# Fitting a two-helix minibinder to a GAF domain

How does a small protein hold a surface where opposite charges sit beside greasy patches? This site, on an NLP1-9 GAF domain-containing protein from Planctomycetota, poses that problem to a 67-residue minibinder.

Target sequence: MDSAKMLSTMEGICNQHGWHLGVFYLLEDDRLNCAGQETCIKNPHLRAYQEECKKYKFKKGVGVPGRVWQNQNYEWVNNVQNLDVSEYPRAAPAKTMGIKASLGVPYKQDGNFMGVMEFFNINKVECDSAMVQDIMKKCGG

Starting binder: NLFPPEEFSSKLSATLRRMEAKEAAGEPVELTEEERAVLAQAESVRRGAERYAEEQSPEGRRRRARQ

Computed backbone of the complex, before any changes:
């Protein structure tokens, strides 16, 4: 994977669409893993949540990243604090640190699925189909 | 400010897991001194994120422009 291109895409999306934090879950064998090196932190207080994301490895179908992987389509959550731990394994730290809106999208390079980009906002954000279409295109969709 | 981000994250994860286990068992949670400090830092993180986001919002920018 071209990590510099991936990070540039993530930063562009955060800047253009106002996301407070972007992280990347790289597909490694049968898990999605956030190494934390490729991240975009627009709200400096969210470094702590980015560190939490590094502690989670998602199987296919588990959590937002796992469901995005399974379905090969985006998942938008207006407020993750409305989800329980079975739906959102990061529920407790997300609630504690004030994470609300979340968007996961499949990330592809040259038609190959590399992993899942995830974006966060500390405000509730309603799904915007034009924004999602733009983000999906930028992520190789 | 008590713990650096990586250490804070690890301590918060441990604290939240212990609290969840006690809640699931229907048992009271008596927080240790360290756990109280970790949760206080978490509240500071949350409030800081909220203040920063508000200051950077269009509404926050317009409010500052009127001052």

The binder's first helix runs past the target's charged E51, E52 and K55 toward P93, T96 and M97. Its second helix meets the target's N43–H45 loop and I122. All structures and outcomes here are computed rather than measured, with each edit's effect inferred from a modelled interface. Each step edits the reference, the best binder so far.

## Step 1: E6K

Could you say whether the binder attaches better after E6K?

Prediction: No, about as before.

Lysine replaces a glutamate that sits near the like charge of target E51. It packs against E51 but forms no salt bridge, while the hydrogen bond to target K55 passes from binder S10 to S13. Removing the apparent repulsion is not enough here, and the reference stays.

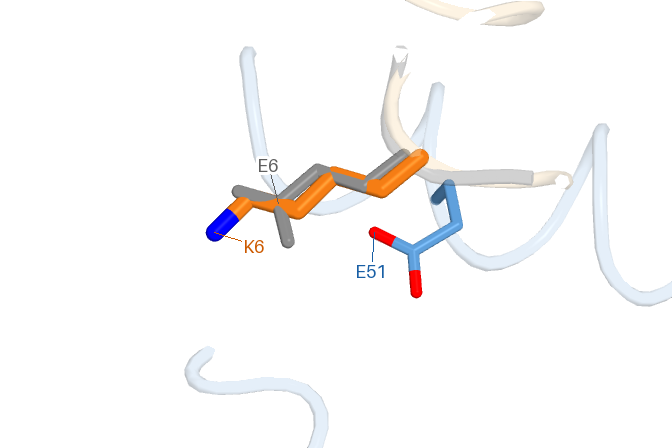
E6K beside target E51, with the old side chain gray, the new one orange and the target blue. Only one of the repeated predictions is pictured each time, with dashes for its possible hydrogen bonds; some don't hold up in repeat predictions, and the text doesn't count them.

## Step 2: E6D/R46Q/A49G/E50K

Does E6D/R46Q/A49G/E50K weaken or strengthen binding?

Prediction: It weakens binding greatly.

In the reference, R46 lies against target M97 and G98, A49 and E50 touch target I122, and A49's backbone hydrogen-bonds to target N43. The variant has no reliable placement. Glycine may loosen the second helix, but the edits cannot be judged separately. None is kept.

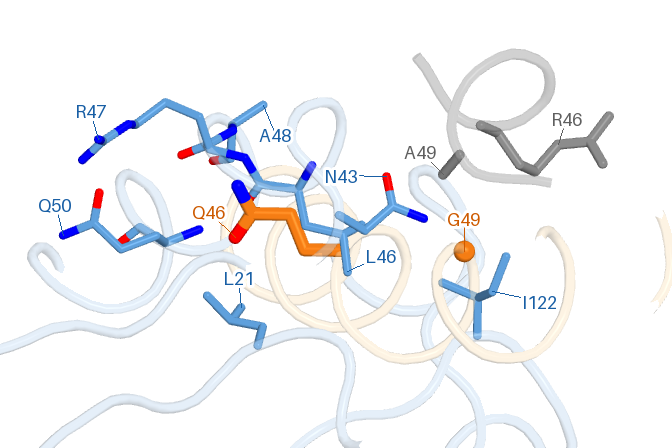
R46Q and A49G laid onto the earlier pose, near target N43, L46 and I122.

## Step 3: S10A/E20R/E50T/Y52V

True or false: S10A/E20R/E50T/Y52V changes binding very little.

Prediction: False; binding deteriorates sharply.

Alanine lacks the hydroxyl that S10 offers target K55, and valine lacks the ring that Y52 lays across target N43, P44 and H45. Either loss could matter, as could the changes at peripheral E20 and at E50. No convincing complex emerges, so the reference stands.

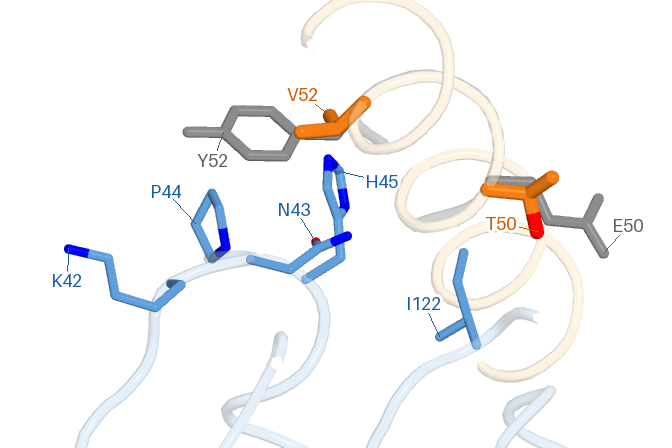
Y52V and E50T on the earlier pose, with target N43, P44, H45 and I122.

## Step 4: S9N

Does the binder attach better after S9N?

Prediction: No, it attaches less well.

S9 packs against target E51 and E52 and hydrogen-bonds to E52. Asparagine keeps the E51 contact and gains a backbone bond to target K55, but loses E52. Binder P5 and S10 also lose their partners, suggesting that the larger amide fits poorly. Serine stays.

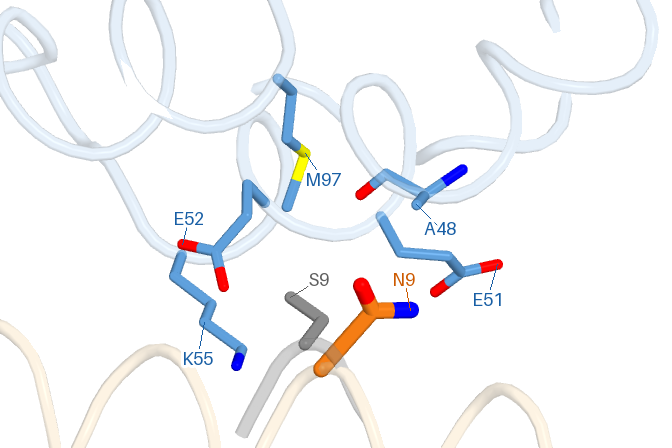
S9N among target E51, E52 and K55.

## Step 5: S10D

Does S10D weaken or strengthen binding?

Prediction: It strengthens binding.

The serine's hydrogen bond to target K55 becomes a salt bridge. A carboxylate adds charge attraction where the lysine is already within reach, which plausibly explains the gain. This variant becomes the reference.

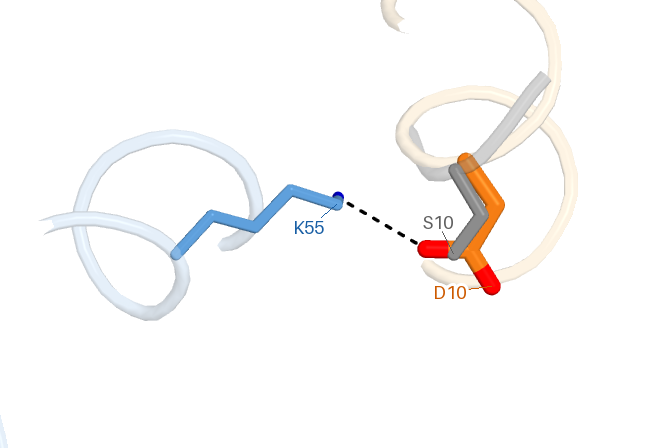
S10D beside target K55.

## Step 6: S9K

True or false: S9K changes binding very little.

Prediction: False; binding deteriorates greatly.

In the new reference, S9 hydrogen-bonds to target K55 and to both the side chain and backbone of target E52. Lysine trades these for a salt bridge with target E51. The binder shifts, pulling P5 off target R47 and F8 off target A48. The new charge pair apparently cannot repay the lost fit, and the edit is dropped.

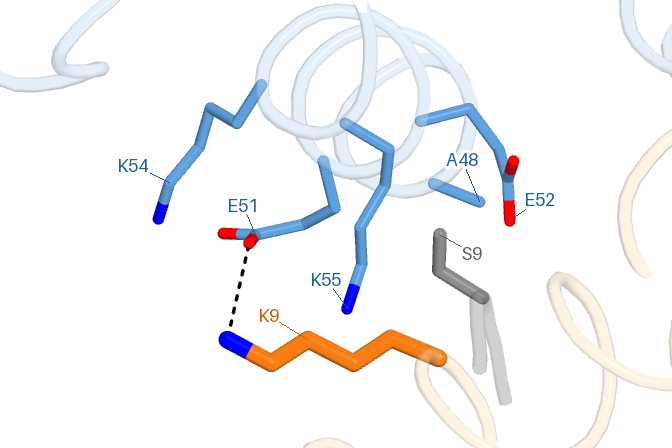
S9K near target E51, E52 and K55.

## Step 7: E6K/V45A

Could you say whether the binder attaches better after E6K/V45A?

Prediction: Yes, it attaches better.

K6 packs against target E51 without the old charge conflict. Position 45 only grazes target H45, before and after, but binder A49 now packs against that histidine. Binder S13 and the S9 backbone gain hydrogen bonds to target K55.

E6K alone made little difference before D10 was present, so the gain could come from V45A or from the combination. Both edits enter the reference.

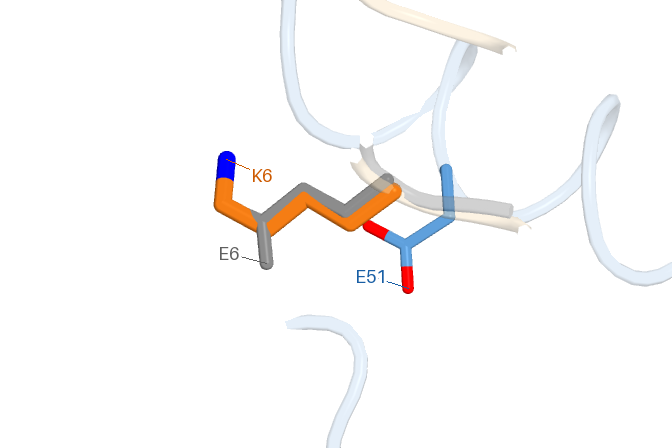
E6K beside target E51.

## Step 8: F8L/L12I/A24G/A53D

Does F8L/L12I/A24G/A53D weaken or strengthen binding?

Prediction: It strengthens binding.

L8 preserves the packing against target A48, and I12 that against target T96 and M97. Position 24 has no lasting contact either way. D53 still touches target I122, and its carboxylate adds hydrogen bonds to target H20 and N123 that alanine's methyl cannot make. Binder R46 gains a bond to the target's T96 backbone, while binder E50 eases off I122.

A53D offers the most visible explanation, but it is not tested alone. All four edits join the reference.

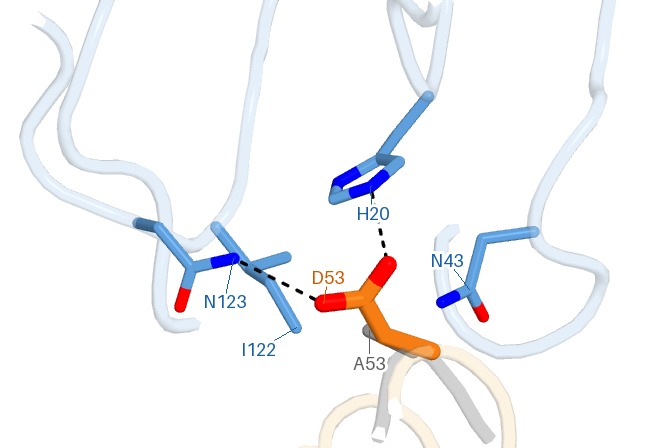
A53D with target H20, I122 and N123.

## Step 9: S9Y/D10W

True or false: S9Y/D10W changes binding very little.

Prediction: False; binding deteriorates severely.

Bulky rings replace the short polar side chains serving target E52 and K55. Tryptophan cannot form D10's salt bridge, and tyrosine probably crowds the serine's space. The binder finds no dependable position, and the pair is discarded.

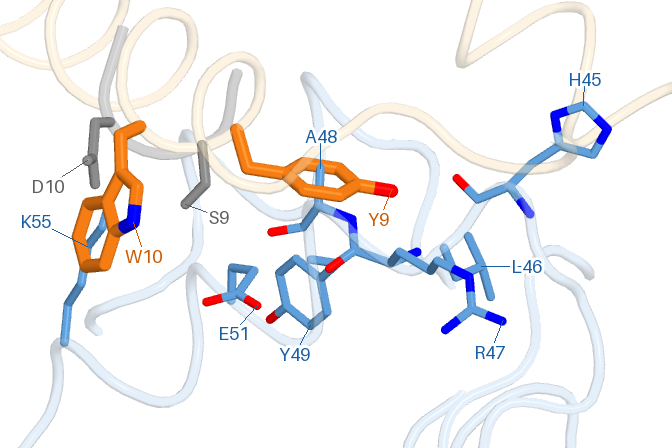
S9Y and D10W laid onto the earlier pose, near target A48, E51 and K55.

## Step 10: L8K

Does the binder attach better after L8K?

Prediction: No, it attaches far less well.

Leucine rests on target A48, whereas lysine keeps no stable contact. The binder shifts, with P5 leaving target R47 and K6 leaving target E51, although S13 and L16 pick up some packing. Since phenylalanine and leucine both sit against A48, this spot seems to need a nonpolar partner. L8 stays.

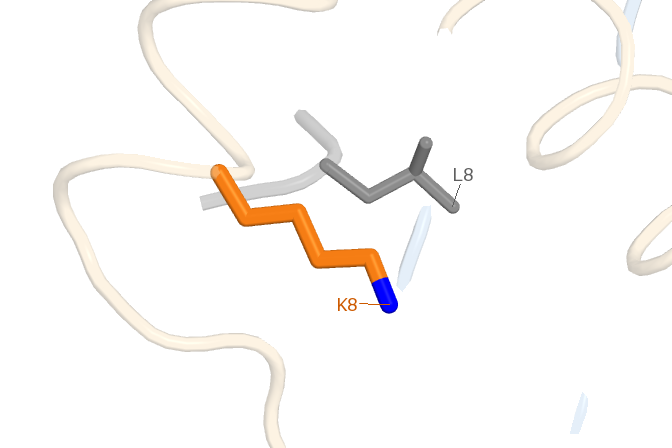
L8K with the old binder laid onto the new pose, and no target residue close enough to draw.

## Step 11: D10N/A42V/R46H/A49F

Does D10N/A42V/R46H/A49F weaken or strengthen binding?

Prediction: It weakens binding greatly.

Asparagine removes the charge facing target K55, histidine may not reach the target's T96 backbone, and phenylalanine adds bulk against target H45 and I122. A42 only brushes T96. With the variant's placement uncertain, these remain possible causes. The reference is unchanged.

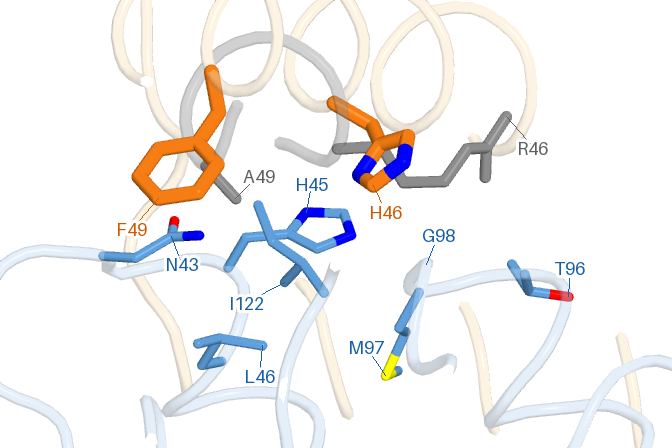
A49F and R46H near target H45, T96, M97 and I122.

## Step 12: S13W/A42E/A49E/E50D

True or false: S13W/A42E/A49E/E50D changes binding very little.

Prediction: False; binding deteriorates sharply.

Tryptophan removes the S13 hydroxyl that links target E52 and K55. A49E puts charge where a methyl packs against target H45 and I122, and the other edits alter marginal contacts. No trustworthy arrangement results, so the cause is unresolved and nothing carries forward.

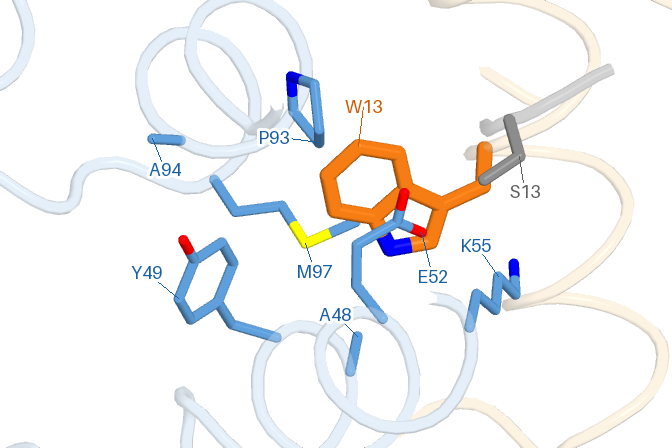
S13W on the earlier pose, near target E52, K55, P93 and M97.

## Step 13: L16F/L39D/A45L/A49I

Could you say whether the binder attaches better after L16F/L39D/A45L/A49I?

Prediction: No, it attaches much less well.

L16 fits against target A92 and P93, while A45 and A49 face target H45. Enlarging all three may hold the helices away from the surface, and L39D adds charge near target T96. The variant has no well-defined pose and is set aside.

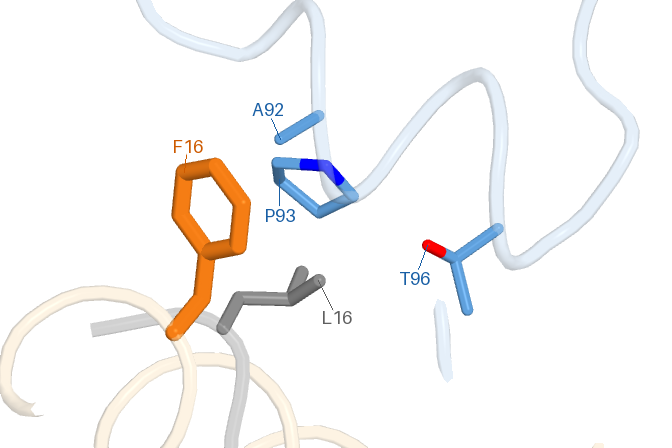
L16F laid onto the earlier pose, beside target A92, P93 and T96.

## Step 14: P5W/S9T/A42D/D53E

Does P5W/S9T/A42D/D53E weaken or strengthen binding?

Prediction: It weakens binding severely.

Threonine keeps S9's hydroxyl but adds a branch, and glutamate keeps D53's charge but lengthens its reach. Either could misalign hydrogen bonds. Yet the set also puts a large ring by target R47 and an acid by target T96, and without a credible complex no edit can be singled out. The reference holds.

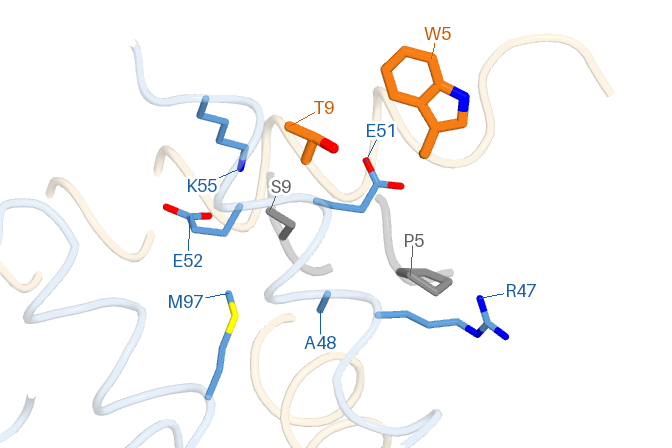
P5W and S9T on the earlier pose, near target R47, E51, E52 and K55.

## Step 15: K6R/S9P

True or false: K6R/S9P changes binding very little.

Prediction: False; binding deteriorates greatly.

Arginine preserves the positive charge beside target E51. Proline removes the hydroxyl serving target E52 and K55 and tends to disrupt helices, making it the likelier cause, though it is not tested alone. The binder cannot be placed reliably, and neither edit is kept.

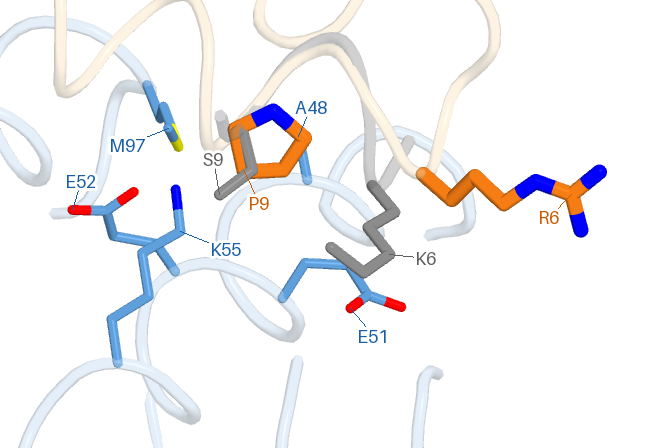
S9P and K6R laid onto the earlier pose, with target E51, E52 and K55.

## Step 16: A42Y/A45Q/A49R/Y52L

Does the binder attach better after A42Y/A45Q/A49R/Y52L?

Prediction: No, it attaches far less well.

Three alanines on the second helix grow, while Y52 loses the ring covering the target's N43–H45 loop. Crowding and lost packing are both plausible, but no settled pose distinguishes them. The reference remains.

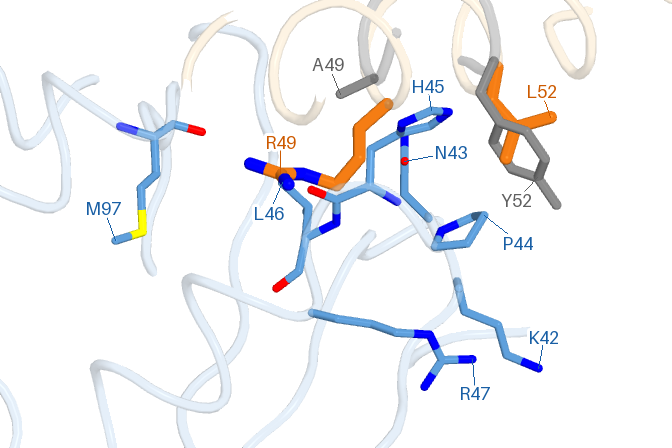
A49R and Y52L on the earlier pose, along target N43, P44 and H45.

## Step 17: P5Y/L16W/E50V/Y52V

Does P5Y/L16W/E50V/Y52V weaken or strengthen binding?

Prediction: It weakens binding greatly.

Aromatic rings replace the smaller side chains against target R47, A92 and P93. On the second helix, E50V alters a faint contact with target I122, and Y52V again removes the ring from the target loop. The placement is too uncertain to assign a cause, and the edits are dropped.

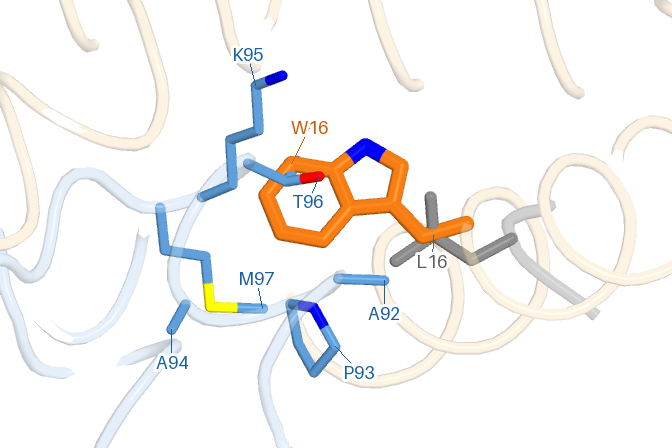
L16W laid onto the earlier pose, near target A92, P93 and T96.

## What this target wants

The best design is the reference from step 8, carrying E6K/F8L/S10D/L12I/A24G/V45A/A53D. It is predicted to bind far better than the starting binder, with a confidently modelled interface.

Final binder: NLFPPKELSDKISATLRRMEAKEGAGEPVELTEEERAVLAQAESARRGAERYDEEQSPEGRRRRARQ

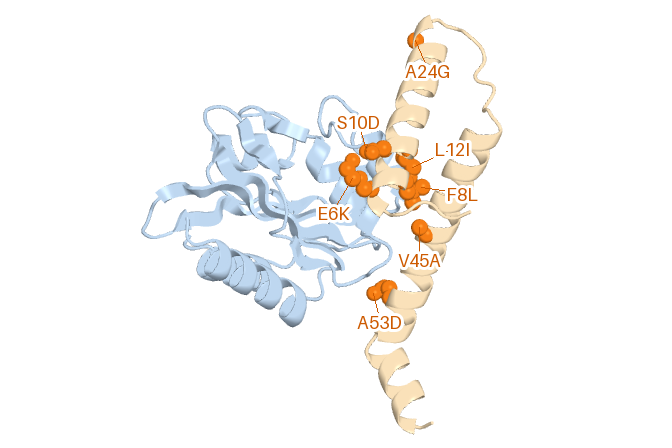
The final complex, with the target pale blue, the binder pale orange and side chains that differ from the start as orange spheres.

On the first helix, the predictions favor short polar side chains facing target E52 and K55, namely S9, D10 and S13. They also favor nonpolar packing, with L8 on target A48, I12 on target T96 and M97, and L16 on target A92 and P93. Single edits give the firmest lessons: put aspartate at 10, keep serine at 9 over asparagine or lysine, and avoid lysine at 8.

On the second helix, the favored design has R46 reaching the target's T96 backbone, small A45 and A49 beside target H45, Y52 across the target loop, and D53 bonding to target H20 and N123. This advice is less certain because these positions change only in groups. Still, every set replacing A49 or Y52, or putting an aromatic ring at 5 or 16, is predicted to bind far worse. Overall, the predictions favor matching this surface's charges and hydrogen bonds while avoiding added bulk at its close contacts.